# Variants of a minibinder against an Aquimarina HTH domain-containing protein

The target is an HTH domain-containing protein from Aquimarina.

Target sequence: MNAALKQIRLIKRIDRLIRLKATGSPIEFASKLDISKATLHRTILAMKELDAPIIFDIKSNSYLYLNEVIFKFGFHANTSSDYNLDTKPRYKRKKIKKNIPVPKNETGMF

Starting binder sequence: SPEALRLFAAHLEKMAARVRRLGNPDIQRRYRELKARVARHRAGRPSAEEIRRTRRILEALSAEVDPPPQ

Co-folded model of the target and the binder:
């Protein structure tokens, strides 16, 4: 497998475990990932360079994100929720903020 | 974003007792400066760059105050 894809897959696994607050200590986390602690530390530093706000929380014995973030990788189709196929108003997004209408999204994937 | 700054302030409060127990004047000074920096951000309109820099300072200080176990 391509080394870049290996690294991206590793970052995705790290991101998922951090979101779940399920990493454990550094040695436990590295063991779960089947990597060395050195590789784990290097990868976490790379994620911080990409603005991941990672800290270690003693109480939960886990890495966690200081604030909410999303790691997105890959090519994504514009979802229909952004331009809704109905006769939706176009640019009227003033204070209408956060509502993700799940069932209205198209499945525009291959 | 105001929510990120609120969470930074909350994390600083969690560190307060540990900062006092460590008794390290350099850490205590950096802690006070960081609290003041977050308070200024919350009272003003900081740029994304300023928020990012503040987050990195908080991450570094957090690792010194509460280092991950082995």
């Amino acid at each position: 497998m391509n080394a870049a894809l290996k690294q991206i897959r590793l970052i995705k696994r790290i991101d998922r475990l951090i979101r779940l607050k399920a990493t454990g200590s550094p040695i436990e986390f590295a063991s779960k990932l089947d990597i060395s602690k050195a590789t784990l530390h290097r990868t976490i530093l790379a994620m911080k360079e990409l603005d991941a706000p990672i800290i270690f929380d003693i109480k939960s014995n886990s890495y966690l994100y200081l604030n909410e973030v999303i790691f997105k990788f890959g090519f994504h189709a514009n979802t229909s929720s952004d331009y809704n196929l109905d006769t939706k108003p176009r640019y009227k997004r003033k204070k209408i903020k956060k509502n993700i209408p799940v069932p209205k999204n198209e499945t525009g994937m291959f | 974003s105001p929510e990120a700054l609120r969470l930074f302030a909350a994390h600083l409060e969690k560190m307060a007792a540990r900062v006092r127990r460590l008794g390290n004047p350099d850490i205590q000074r950096r802690y006070r400066e960081l609290k003041a920096r977050v308070a200024r951000h919350r009272a003003g309109r900081p740029s994304a760059e300023e928020i990012r820099r503040t987050r990195r300072i908080l991450e570094a200080l957090s690792a010194e105050v509460d280092p991950p176990p082995q």

All structures and binding effects described here are computed predictions, not experimental measurements.

1. The first step mutates Ser62 to Ala in the binder's third helix, where the serine grazes target Ile55. Judged against the starting design, the mutation confers greatly diminished predicted binding. The variant cannot be placed reliably on the target, and so light a contact does not explain so large a loss. Ser62 stays.

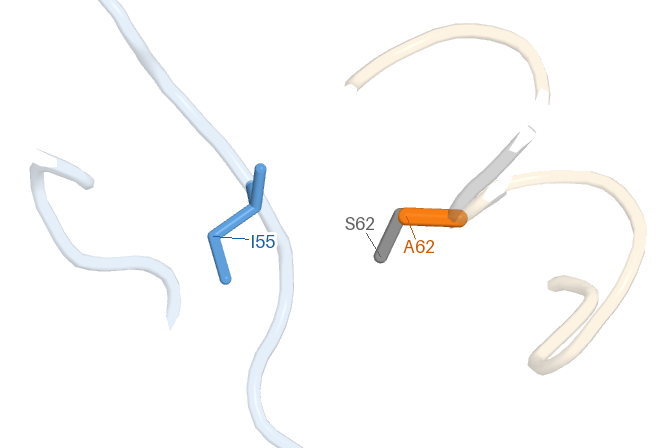
Ser62 to Ala, overlaid on the earlier pose, with the old side chain in gray, the new one in orange and target Ile55 in blue. Each close-up shows one of several predicted models, with close polar atoms joined by dashes; the text follows the consensus of the predictions, so the two can differ.

2. Ala4 to Gly, in the first helix, removes a methyl group that rests against target Asn67. Predicted binding after this mutation is sharply reduced. No dependable bound structure emerges. Glycine may both give up the contact and loosen the helix, and Ala4 is retained.

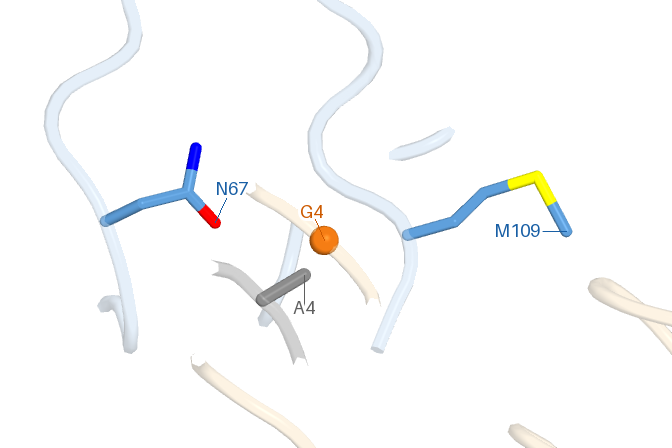
Ala4 to Gly, with target Asn67 and Met109.

3. Glu59 to Asp shortens a third-helix side chain that lies against target Pro53 and Ile55. The likely effect is that binding gets much weaker. The variant's position is uncertain, but aspartate keeps the charge while offering less hydrocarbon, which plausibly suits these nonpolar neighbors poorly. The mutation is dropped.

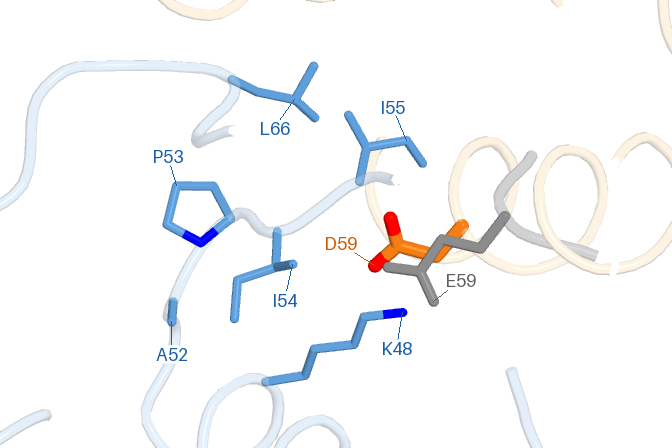
Glu59 to Asp, with target Lys48, Pro53, Ile55 and Leu66.

4. Gln70 to Asp changes the binder's last residue, which hydrogen-bonds to target Lys37. With this mutation in the binder, predicted affinity falls. Although aspartate could in principle pair with lysine, there is no trustworthy model of the complex to show such a pairing. The starting design remains the best so far.

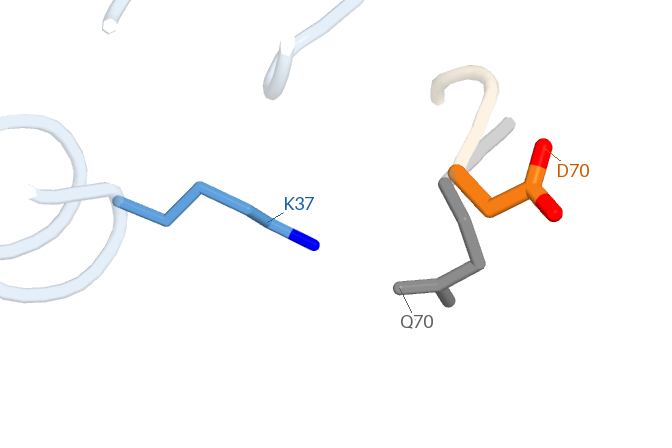
Gln70 to Asp, overlaid on the earlier pose, with target Lys37.

5. Leu7 to Arg replaces a first-helix residue in contact with target Asn67. Compared with the best design so far, the mutation confers improved predicted binding. Arg7 touches target Leu66 as well as Asn67, perhaps because its long stem can lie along the surface while its charged tip stays in water. It is carried forward.

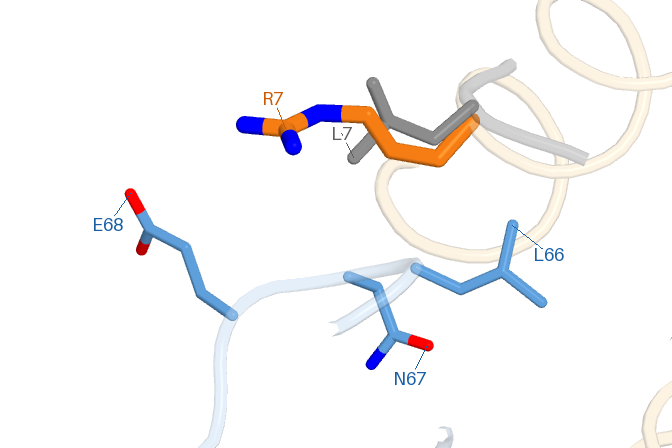
Leu7 to Arg, with target Leu66, Asn67 and Glu68.

6. Asp66 to Ile alters the binder's C-terminal loop, where the aspartate sits against target Ile58. Modelled binding after the change is greatly reduced. No reliable placement is found. A nonpolar neighbor evidently does not guarantee that isoleucine will fit, and its branching near the backbone may distort the loop. The mutation is set aside.

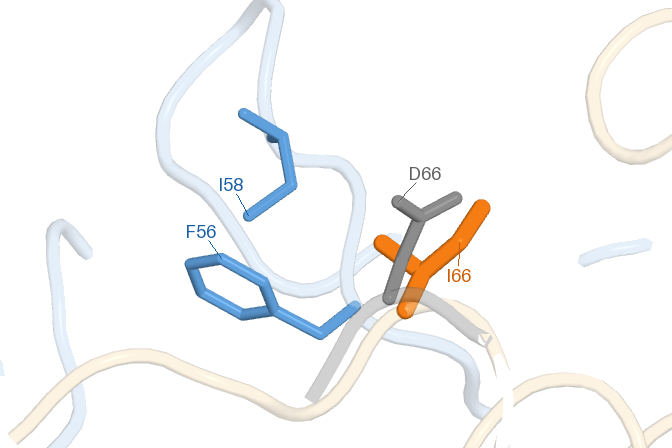
Asp66 to Ile, with target Phe56 and Ile58.

7. Asp66 to Glu keeps the charge beside target Ile58 and adds one methylene group. The expected effect is much weaker binding. The bound arrangement is again unresolved. Together with step 6, this suggests that the loop depends on side-chain length or shape, and that charge alone is insufficient. Glutamate is not adopted.

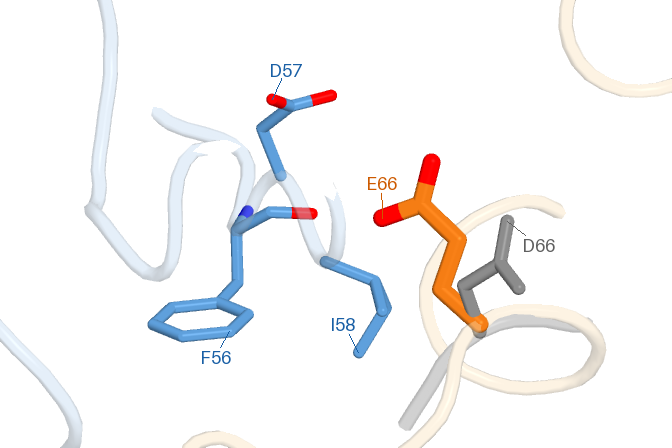
Asp66 to Glu, overlaid on the earlier pose, with target Phe56, Asp57 and Ile58.

8. Glu59 to Val replaces a glutamate that, in the best design so far, contacts target Ile55. With valine in the binder, computed affinity rises substantially, and the mutation is kept. Val59 nestles against target Lys48 and Pro53, probably matching their hydrocarbon surfaces better than either acidic residue does. Elsewhere, binder Phe8 gains contact with target Asn67, binder Arg55 hydrogen-bonds to that same residue, and binder Pro68 reaches target Tyr63. Target Asp51 loses its packing with binder Arg52 and Arg55, along with its salt bridge to the latter, so a wider adjustment of the interface may contribute.

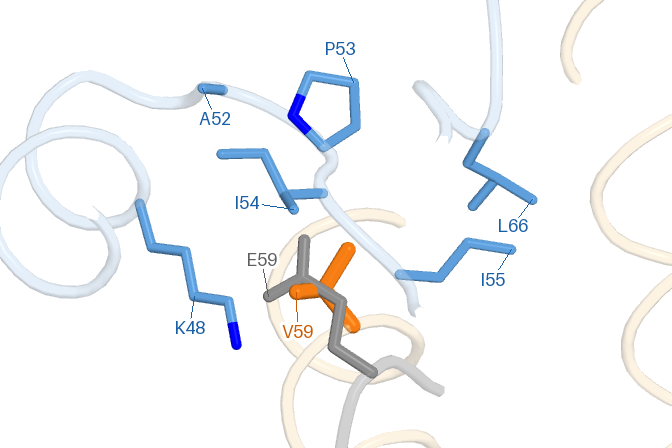
Glu59 to Val, with target Lys48, Pro53, Ile55 and Leu66.

9. This step combines Ile57 to Glu in the third helix with Asp66 to Asn in the loop. At this stage neither original residue touches the target consistently. Relative to the best design so far, the pair confers improved predicted binding. Glu57 also lacks a lasting contact, while Asn66 restores the packing against target Ile58. Asparagine may suit the loop by keeping aspartate's shape without its charge, but the two contributions cannot be separated. Both mutations are carried forward.

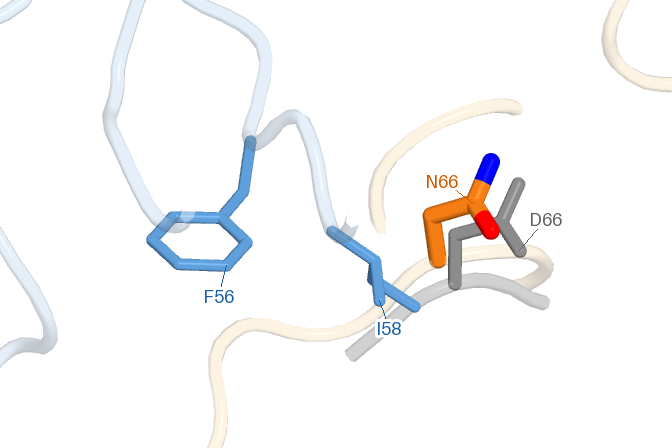
Asp66 to Asn, with target Phe56 and Ile58.

10. Arg56 to Leu removes a third-helix arginine that hydrogen-bonds to the backbone of target Glu49 and forms a salt bridge with target Asp51. Predicted binding after this mutation is reduced. Leucine only brushes target Lys48 and Asp51 and can make neither polar interaction. Binder Arg52 picks up a salt bridge to Asp51, apparently without making up the loss. Arg56 stays.

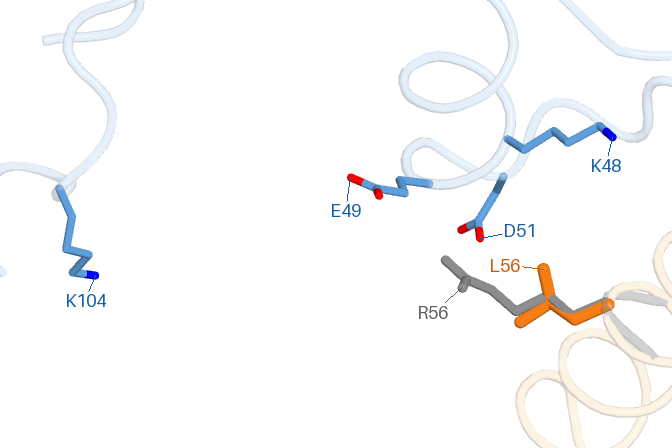
Arg56 to Leu, with target Lys48, Glu49, Asp51 and Lys104.

11. Ala4 to Gly is now applied to the best design so far, in which the alanine still rests on target Asn67. The likely effect is that binding gets weaker. Glycine is left with only a marginal contact to Asn67. The direction agrees with step 2, suggesting that the methyl group helps through packing, helix stability or both. Alanine is kept.

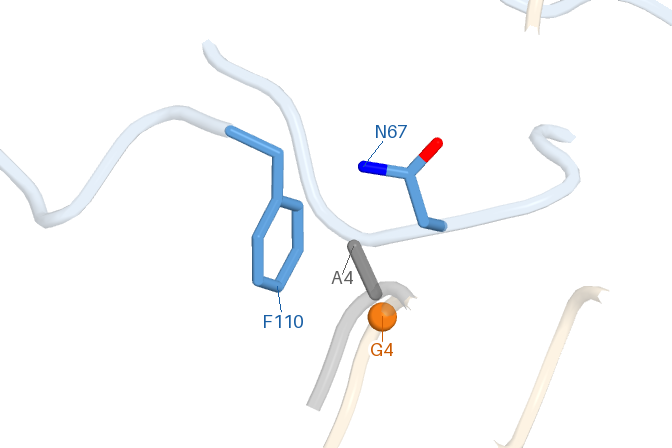
Ala4 to Gly, with target Asn67 and Phe110.

12. Phe8 to Met exchanges a first-helix ring, which covers target Leu66 and Asn67, for a flexible chain. With methionine in place, predicted affinity holds. Met8 contacts only Leu66, while binder Arg55 gains packing against Asn67 and binder Ala4 trades its packing there for a backbone hydrogen bond. Binder Arg52 also forms a salt bridge with target Asp51. These shifts may offset the missing ring, and the best design so far keeps Phe8.

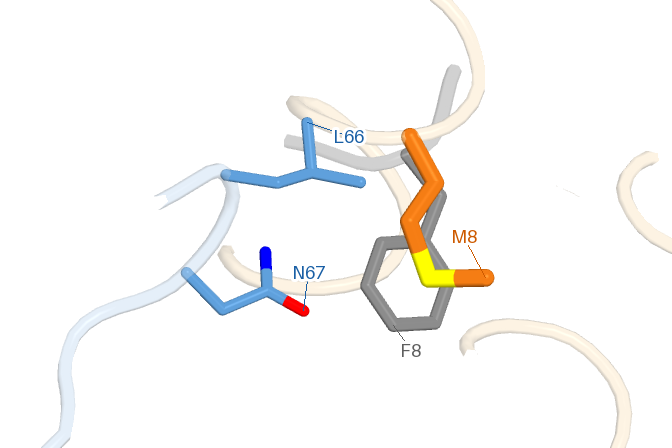
Phe8 to Met, with target Leu66 and Asn67.

13. Arg55 to Gln changes a third-helix residue that lies on target Pro53 and hydrogen-bonds to target Asn67 and the backbone of target Asp51. Judged against the best design so far, it confers essentially no change in predicted binding. Gln55 preserves the Pro53 contact and the backbone bond, but neither it nor binder Phe8 engages Asn67. Those lost contacts and the positive charge therefore seem dispensable here. The mutation is not taken up.

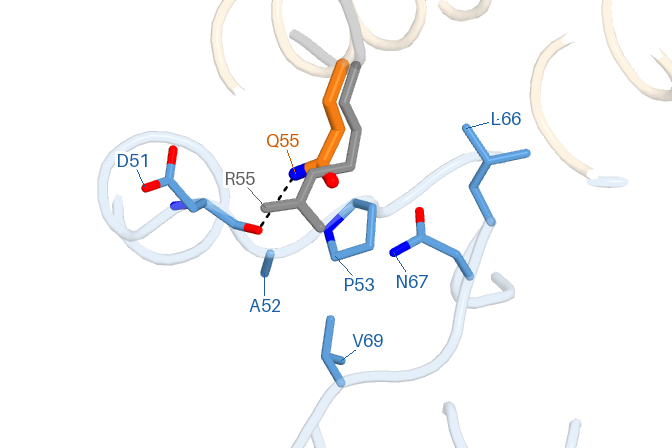
Arg55 to Gln, with target Asp51, Pro53, Leu66 and Asn67.

14. Arg7 to Gln and His11 to Leu are made together in the first helix. Arg7 currently touches target Asn67, and His11 lies against target Ile55 and Leu66. Computed binding after the two mutations is reduced. Gln7 contacts target Leu66 and Asn67, and Leu11 keeps both of the histidine's partners, so the contacts do not account for the decline. Neither mutation can be blamed individually, and both are dropped.

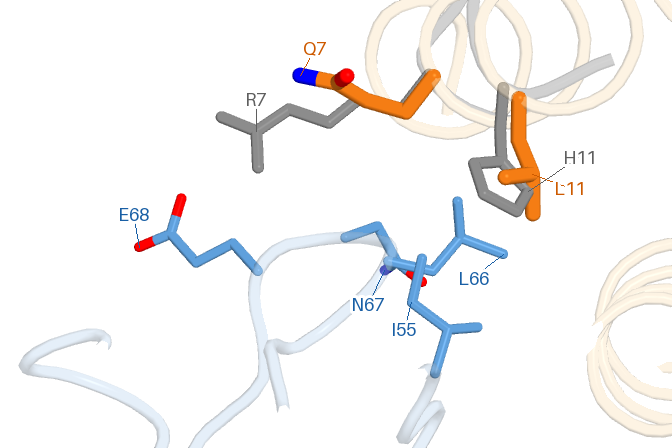
Arg7 to Gln and His11 to Leu, with target Ile55, Leu66, Asn67 and Glu68.

15. Arg56 to Lys substitutes another basic residue for the arginine that engages target Asp51 and the backbone of target Glu49. Binding is expected to get neither stronger nor weaker. Lys56 instead forms a salt bridge with Glu49, and binder Arg52 pairs with Asp51. Since the same Arg52 pairing does not rescue leucine in step 10, a positive side chain at position 56 probably matters in itself. Arg56 remains.

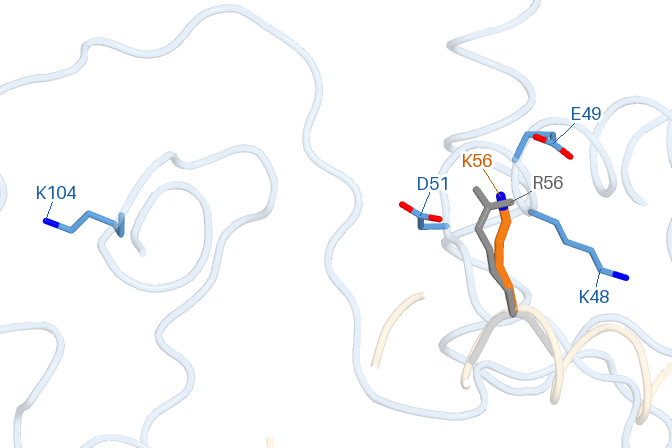
Arg56 to Lys, with target Lys48, Glu49, Asp51 and Lys104.

16. Phe8 to Ile in the first helix is paired with Arg52 to Lys in the third. Phe8 contacts target Leu66 and Asn67, whereas Arg52 only skims target Asp51. With both mutations in the binder, modelled affinity falls. Ile8 scarcely reaches Leu66 and Lys52 has no persistent partner, although binder Arg7 and Arg55 gain contact with Leu66. Isoleucine's shorter reach, compared with phenylalanine or methionine, is a plausible cause, but no variant isolates it. Neither mutation is kept.

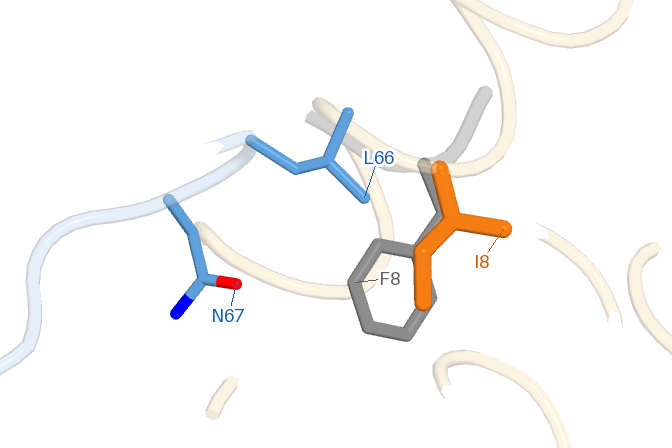
Phe8 to Ile, with target Leu66 and Asn67.

The best design overall comes from step 9 and carries Leu7 to Arg, Ile57 to Glu, Glu59 to Val and Asp66 to Asn. Its predicted binding is far better than that of the starting design, and its interface is modelled with confidence.

Final binder sequence: SPEALRRFAAHLEKMAARVRRLGNPDIQRRYRELKARVARHRAGRPSAEEIRRTRRELVALSAEVNPPPQ

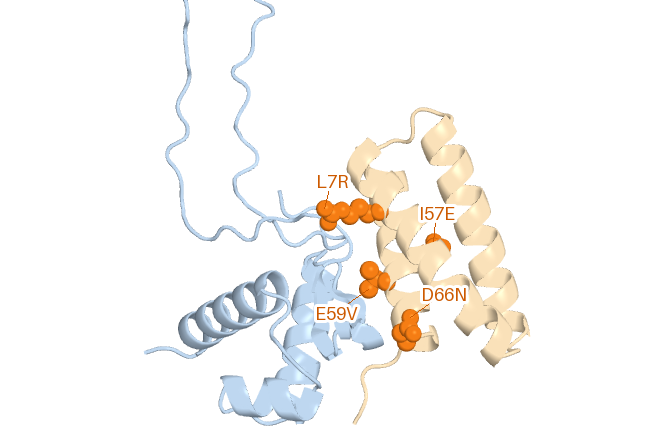
The final complex, with the target in pale blue, the binder in pale orange and the side chains that differ from the start as orange spheres.

The predictions favor a binder that covers target Pro53, Ile55, Leu66 and Asn67 with two helices. In the first helix, they prefer alanine to glycine at position 4, arginine to leucine at 7, and a long nonpolar side chain, phenylalanine or methionine, at 8. Binder His11 and Leu58 add packing around target Leu66, and binder Lys14 pairs with target Asp57, though none of the three is varied alone.

In the third helix, the largest predicted gain comes from a compact nonpolar residue at 59, against target Lys48 and Pro53. Position 55 accepts arginine or glutamine as a hydrogen-bond donor to the target backbone, while 56 favors a positive charge near target Glu49 and Asp51. In the loop, a short polar residue suits position 66, and binder Pro68 and Pro69 lie against target Pro26 and Phe56.

The predictions disfavor leucine at 56, acidic residues at 59, alanine at 62, isoleucine or glutamate at 66, and aspartate at 70. They also weigh against combining Gln7 with Leu11, or Ile8 with Lys52.